# Reshaping a minibinder for a lipoate–protein ligase

The target was a lipoate–protein ligase from the TACK group, or possibly one domain of it.

Target sequence: MGRCLIRREKEVDVIVEVDSGVIKRVLIGGDFFAFPEGRIDELQFRLIGAHVEEVRRIAESVLRNCEIVGVEKSDIIEALEKASSDN

Starting minibinder, 71 residues: NRELSEEELRILETFRRNIKAVEESRKSRREKIKIIKAGYKQAARRAKRKGLNVEIVKEEMKEMIKEFMKQ

The predicted pose of the binder on its target:
Amino acid sequence: MGRCLIRREKEVDVIVEVDSGVIKRVLIGGDFFAFPEGRIDELQFRLIGAHVEEVRRIAESVLRNCEIVGVEKSDIIEALEKASSDN
Amino acid sequence: NRELSEEELRILETFRRNIKAVEESRKSRREKIKIIKAGYKQAARRAKRKGLNVEIVKEEMKEMIKEFMKQ
């Protein structure tokens, strides 16, 4: 049985479900622009099956060449880490 | 003049703010348009996920995009 934790920073909304330290489901949203289209979907896909300790590494890799407007990349990464650690 | 919910207003206010941030960037006009259109899709999807009136939010955001395109 997985746990669902909701983490919201200013303009970043994250839901993460973790089971035994492994991410089973992740939803990243918020009032920010991300370009190219689909990069956030790719991040969500890459996080499924990853260990919670890999979250920062994966997010930094996927977002390296992504344009984010309205928040900082670090805001997204911090939200993901906090939502993952509350499991 | 239709009254918008607090969540609808928050999405629209943030969309307007993000367009201004794109306008002030050093990107080409073509890149700015691509970024704003991607942002439109993302905001519309978020409105739908939250159960908001997506069509009203889209209409308001389209007006902001038209305003940007006049420049």

The site on the target combined a hydrophobic patch (Phe33, Phe35 and Val69) with acidic residues, including Glu11, Asp31, Glu37 and Glu67, and the basic Arg8 and Lys10. The binder met it with two helices and the loop between them.

Each effect was worked out by comparing predicted complexes, so structures and outcomes alike were computed rather than measured. Every step began from the working design, the best so far.

## Step 1: R10Q/I36Y

In the R10Q/I36Y variant, the binder's predicted hold was far weaker. Arg10, on the first helix, had sat near the target's like-charged Arg8, while Ile36, on the second, had grazed target Phe33. The variant could not be placed reliably, and neither substitution could be blamed alone.

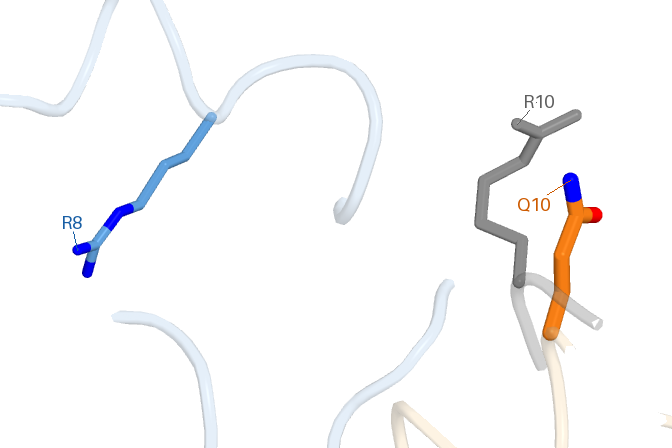
R10Q beside target Arg8, with the old side chain in gray, the new in orange and the target in blue. These views use one predicted model apiece and draw its polar contacts as dashes; the text goes by what most predictions agree on, which may be fewer bonds.

## Step 2: K27L

What K27L produced was far weaker predicted binding. The binder's loop residue Lys27 had lain against target Glu67 in a salt bridge. Leucine offers a carboxylate no polar partner, which may be why no dependable complex emerged.

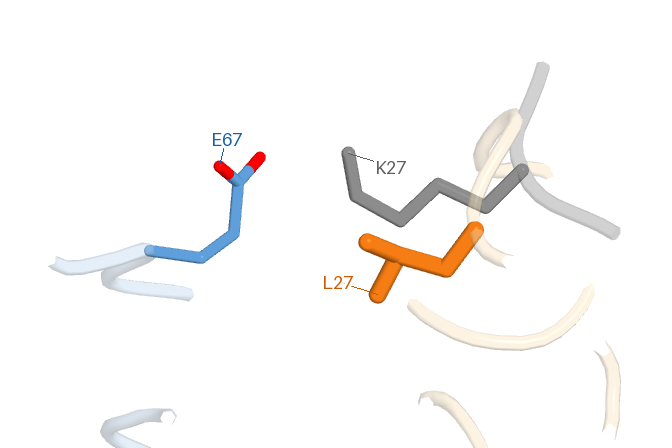
K27L beside target Glu67.

## Step 3: R10F/F15L

Predicted affinity after R10F/F15L stood far below that of the working design. The pair removed the charge near target Arg8 and the ring resting on target Phe33. With the binding mode uncertain, their effects could not be separated.

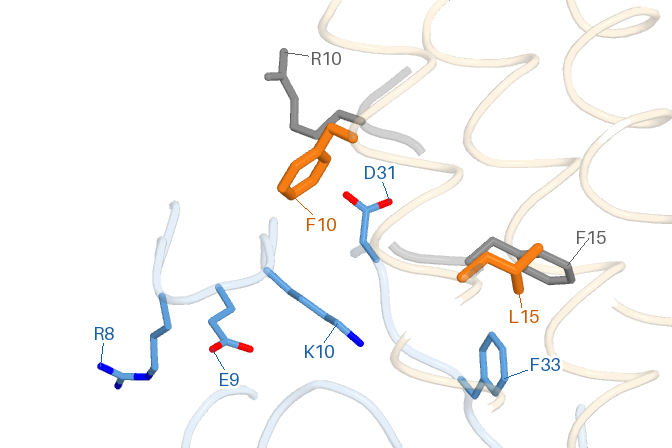
R10F/F15L with target Arg8, Lys10, Asp31 and Phe33.

## Step 4: R17H/R46T

The R17H/R46T variant, built from the working design, was predicted to be by far the weaker binder. Arg17 had paired with target Glu11, and Arg46 with target Asp31. Giving up both salt bridges plausibly explained the lack of a convincing fit.

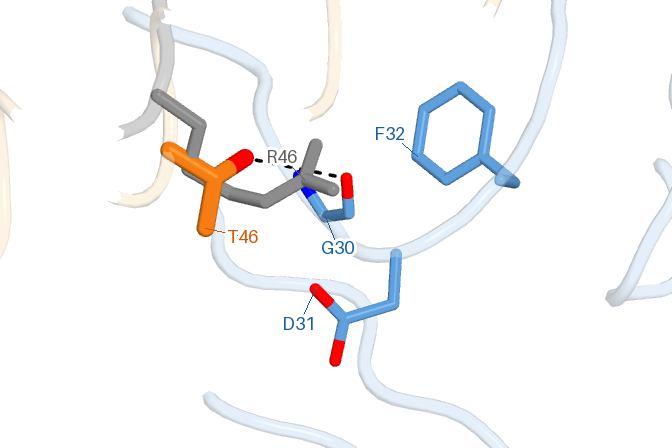
R46T with target Gly30, Asp31 and Phe32.

## Step 5: K41Y

K41Y left the design a weaker binder in the prediction. Lys41, on the second helix, had formed a salt bridge with target Glu37, which tyrosine only brushed. New packing of binder Ile35 against target Glu67 apparently did not compensate.

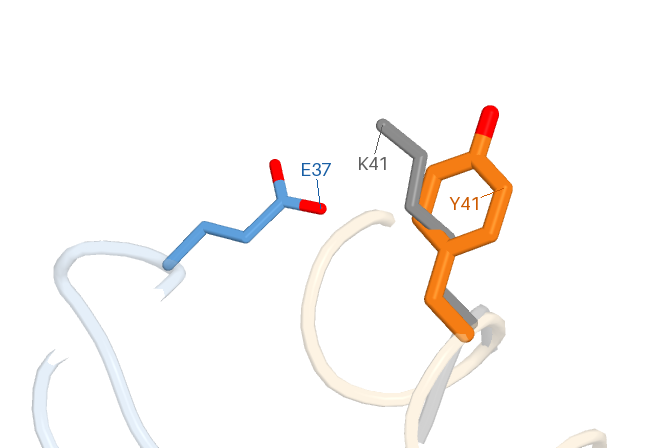
K41Y beside target Glu37.

## Step 6: R46F

In the R46F variant, the modelled hold was weaker. Phenylalanine lay along the target strand at Leu27, Ile28 and Gly29, but the salt bridge to target Asp31 disappeared, as did binder Asn18's hydrogen bond to that residue's backbone. The polar contacts seemed worth more than the added packing.

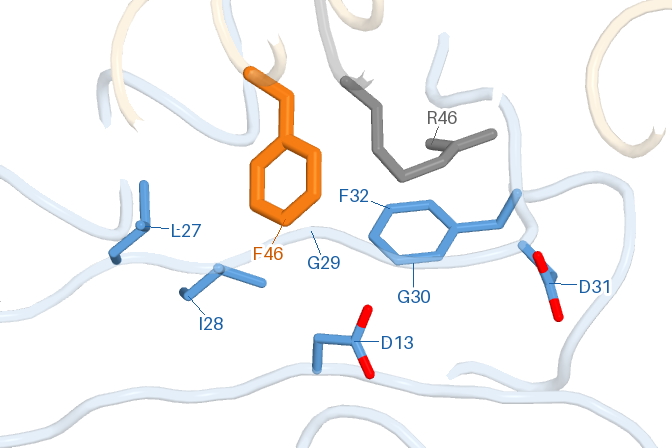
R46F with target Asp13 and Leu27 through Phe32.

## Step 7: F15Y

F15Y produced weaker predicted binding. This first-helix ring still rested on target Phe33, and binder Arg46 even gained a salt bridge to target Glu11, so the contacts did not explain the loss. The hydroxyl may have been costly to bury.

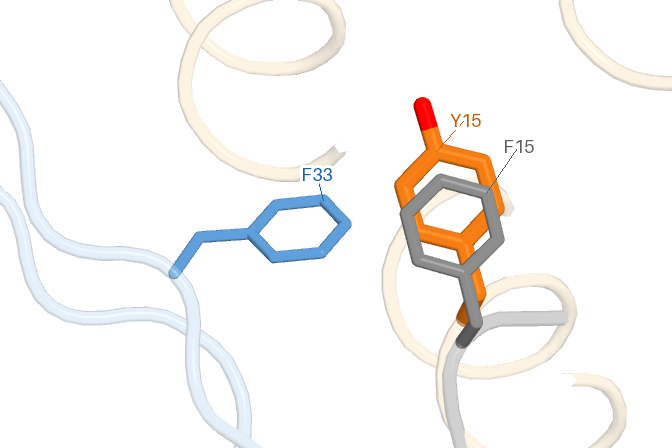
F15Y against target Phe33.

## Step 8: K34I

Computed affinity after K34I fell far below the working design's, with no trustworthy placement. Lys34, on the second helix, had leaned on target Phe35. Its long, flexible chain may have fitted that ring better than branched isoleucine could.

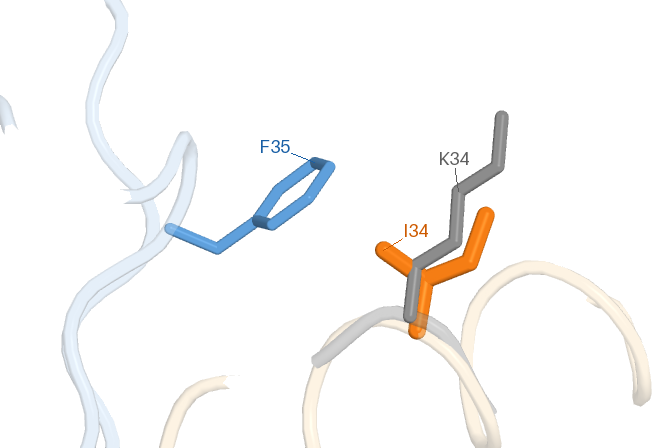
K34I beside target Phe35.

## Step 9: K27H

The K27H variant was predicted to be about as strong as the working design and was not kept. Histidine stayed against target Glu67, exchanging the salt bridge for a hydrogen bond. Read alongside K27L, this suggested that polarity mattered more here than a full charge.

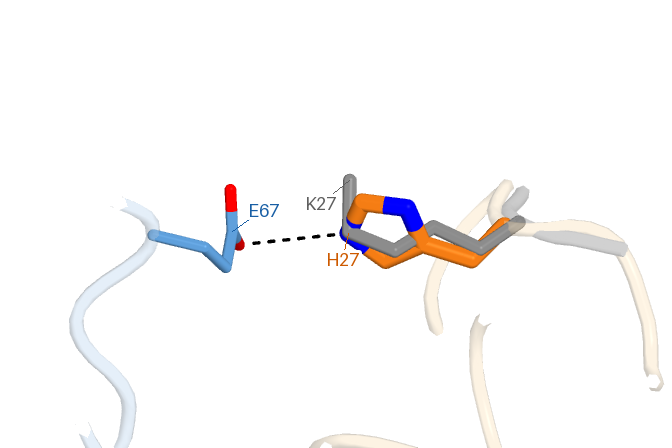
K27H beside target Glu67.

## Step 10: T14S/E31K

T14S/E31K made a far stronger predicted binder, which replaced the starting sequence as the working design. Ser14 touched target Asp31, as threonine had. Binder Glu31 had lacked a steady partner, whereas Lys31 reached from the second helix to lie on target Phe35 and form a salt bridge with target Glu67. The charge reversal was the likelier contributor, but neither substitution was tested alone.

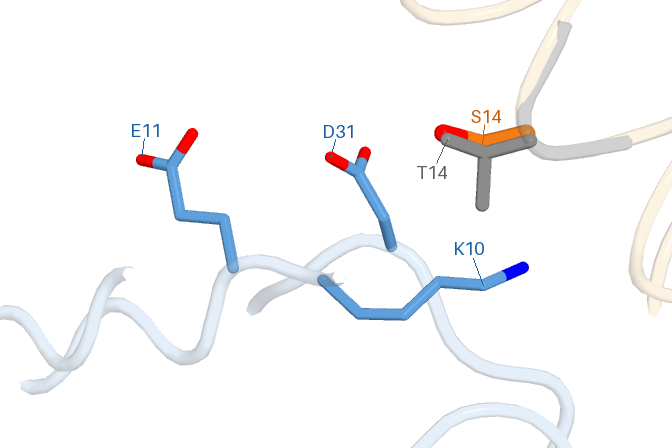
T14S with target Lys10, Glu11 and Asp31.

## Step 11: R17E

In the R17E variant, the predicted hold was stronger, and the substitution was carried forward. Arg17, on the first helix, no longer had a steady contact in the working design. Glutamate formed a salt bridge with target Lys10, apparently outweighing its closeness to target Glu9. Binder Ser14 also settled against that lysine, and binder Lys50 paired with target Glu11.

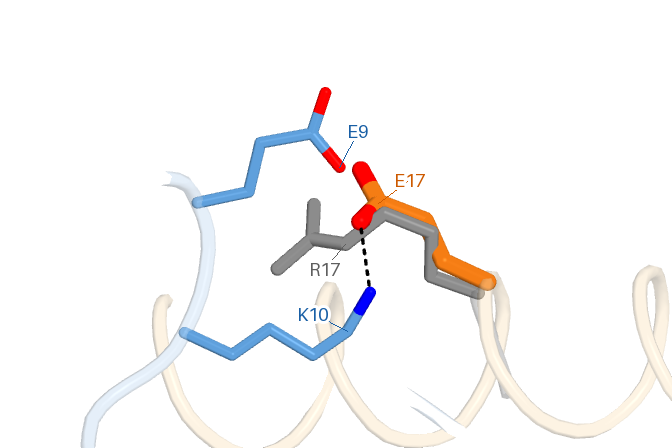
R17E with target Glu9 and Lys10.

## Step 12: Q42R

What Q42R produced was essentially unaltered predicted binding, so glutamine stayed. Gln42, on the second helix, had touched target Phe33 and Ala34 and hydrogen-bonded to the latter's backbone. Arginine moved both packing and backbone bond to target Phe32, seemingly an even trade.

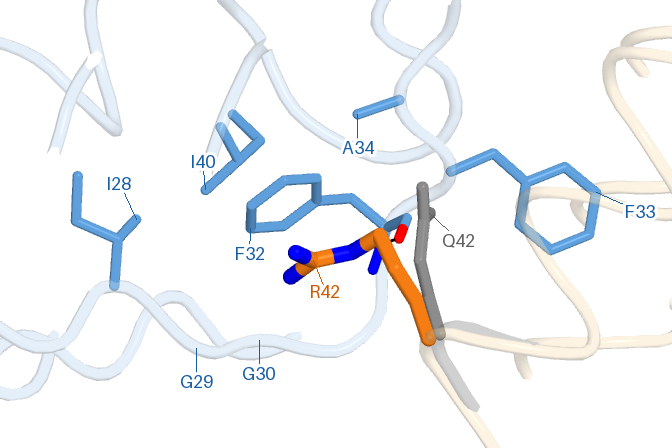
Q42R with target Phe32, Phe33, Ala34 and their neighbors.

## Step 13: F15M

Predicted affinity after F15M stood roughly level with that of the working design, which retained Phe15. Methionine also covered target Phe33, suggesting that a flexible nonpolar chain could stand in for the ring.

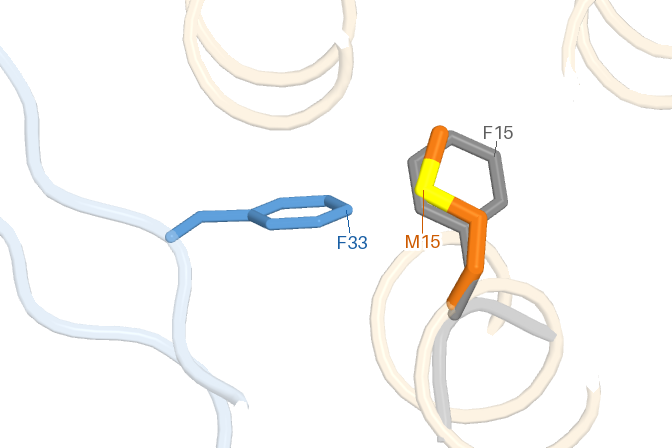
F15M against target Phe33.

## Step 14: K41H

The K41H variant was modelled as neither clearly stronger nor weaker and was set aside. Histidine replaced the salt bridge to target Glu37 with a hydrogen bond, preserving a polar link that tyrosine had lost.

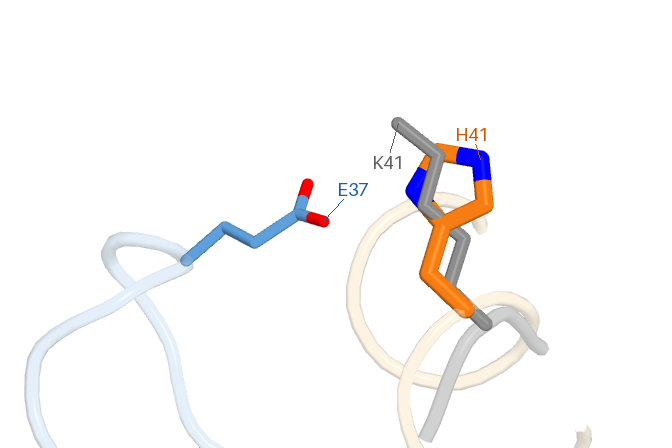
K41H beside target Glu37.

## Step 15: N18L

N18L left the design a far weaker predicted binder. Asn18, on the first helix, had hydrogen-bonded to target Lys10 and the backbone of target Asp31. Leucine made neither bond, and although it touched the target's Phe33, Phe35 and Val69, the binder shifted and its Ile19 lost contact with target Phe33. The polar side chain probably helped hold the helix in register.

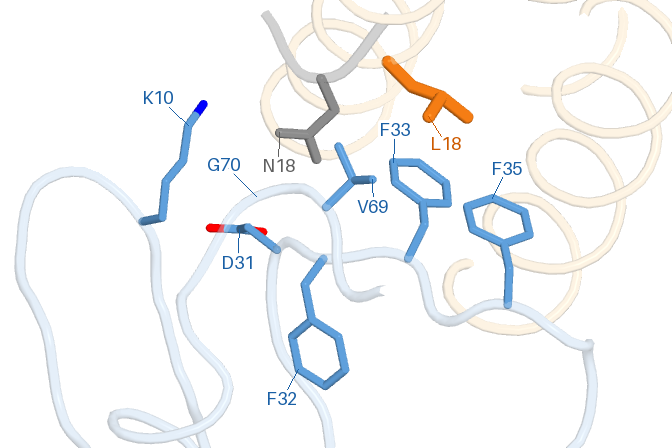
N18L with target Lys10, Asp31, Phe33, Phe35 and Val69.

## Step 16: N18D

In the N18D variant, the predicted hold was about the same, and Asn18 remained. Aspartate lost the backbone bond but kept the packing on target Phe33 and Val69. Its salt bridge to target Lys10, with a new hydrogen bond from binder Ser14 to that lysine, may have made up the difference.

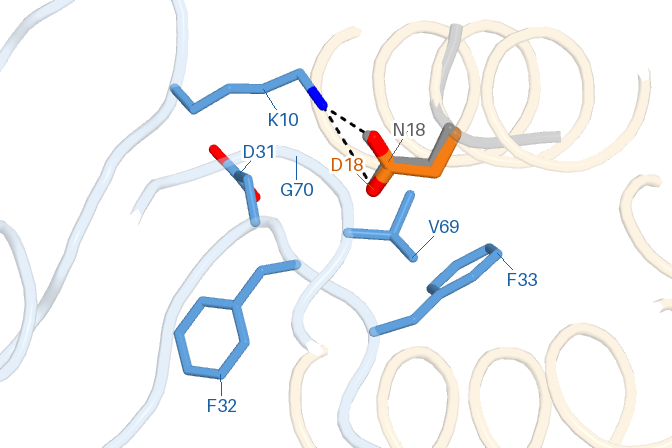
N18D with target Lys10, Asp31, Phe33 and Val69.

## Step 17: R10K

R10K produced little change in computed binding and was not adopted. By now binder Arg10 formed salt bridges with target Glu11 and Asp31. Lysine kept both, so either positive side chain appeared to serve.

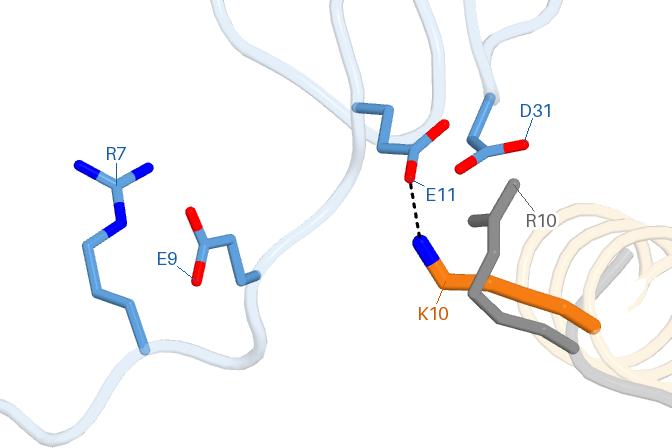
R10K with target Arg7, Glu9, Glu11 and Asp31.

## Step 18: A43T

Predicted affinity after A43T stood above that of the working design, and the substitution was kept. Ala43, on the second helix, had made no steady contact. Threonine only grazed target Phe33, while binder Gln42 stopped packing on that ring. These small changes did not explain the gain.

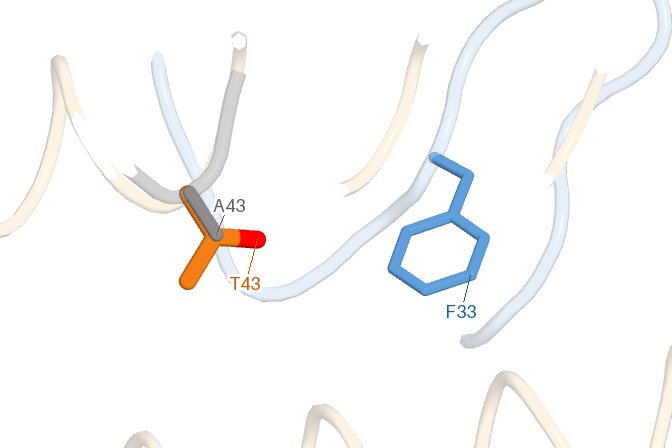
A43T near target Phe33.

## Step 19: S14D/N18L

The S14D/N18L variant, built from the updated working design, was predicted to be far weaker and found no reliable orientation. Leucine again removed Asn18's hydrogen-bonding group, while aspartate put a negative charge where Ser14 had touched target Lys10 and Asp31. Since N18L had been damaging alone, the part played by S14D remained unknown.

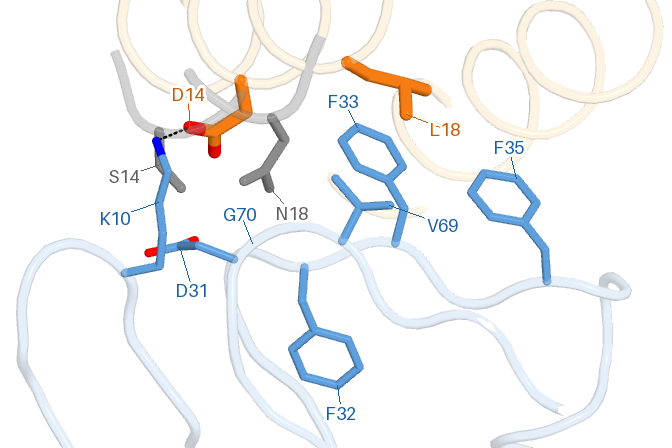
S14D/N18L with target Lys10, Asp31, Phe33 and Val69.

## What this target wants from a binder

The best design carried T14S/R17E/E31K/A43T. Its interface was modelled with confidence, and its predicted binding was far stronger than at the start.

Final sequence: NRELSEEELRILESFRENIKAVEESRKSRRKKIKIIKAGYKQTARRAKRKGLNVEIVKEEMKEMIKEFMKQ

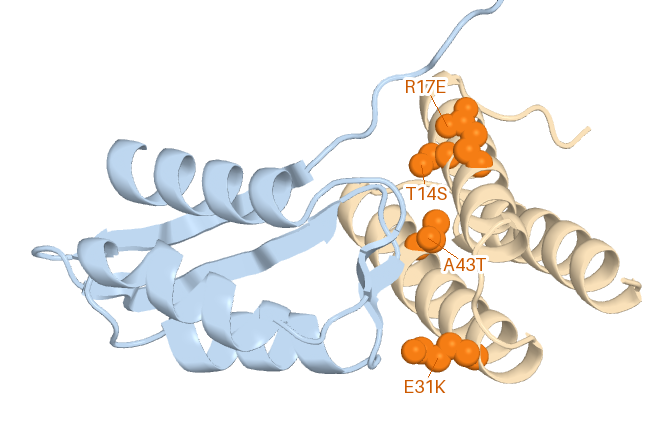
The whole final complex, with the target in pale blue, the binder in pale orange and the side chains changed from the start as orange spheres.

The predictions favored nonpolar cover for target Phe33, supplied by binder Phe15, Ile19, Val22 and Ile35, with methionine also acceptable at position 15. Thr43 helped nearby for unclear reasons. Binder Lys31 and Lys34 lay over target Phe35, the former also reaching target Glu67, though its benefit was seen only together with Ser14.

Around that core, they favored matched polar partners. On the binder, this meant lysine or histidine at 27 and 41, facing target Glu67 and Glu37, and arginine or lysine at 10 together with Arg46, facing target Glu11 and Asp31. Target Lys10, a positive charge in a mostly acidic rim, was best met by binder Glu17 and by asparagine or aspartate at 18.

The substitutions to avoid, according to the predictions, were leucine at 18 or 27, isoleucine at 34, phenylalanine at 46, and tyrosine at 15 or 41. Where a polar anchor was traded for extra hydrophobic contact, predicted binding fell.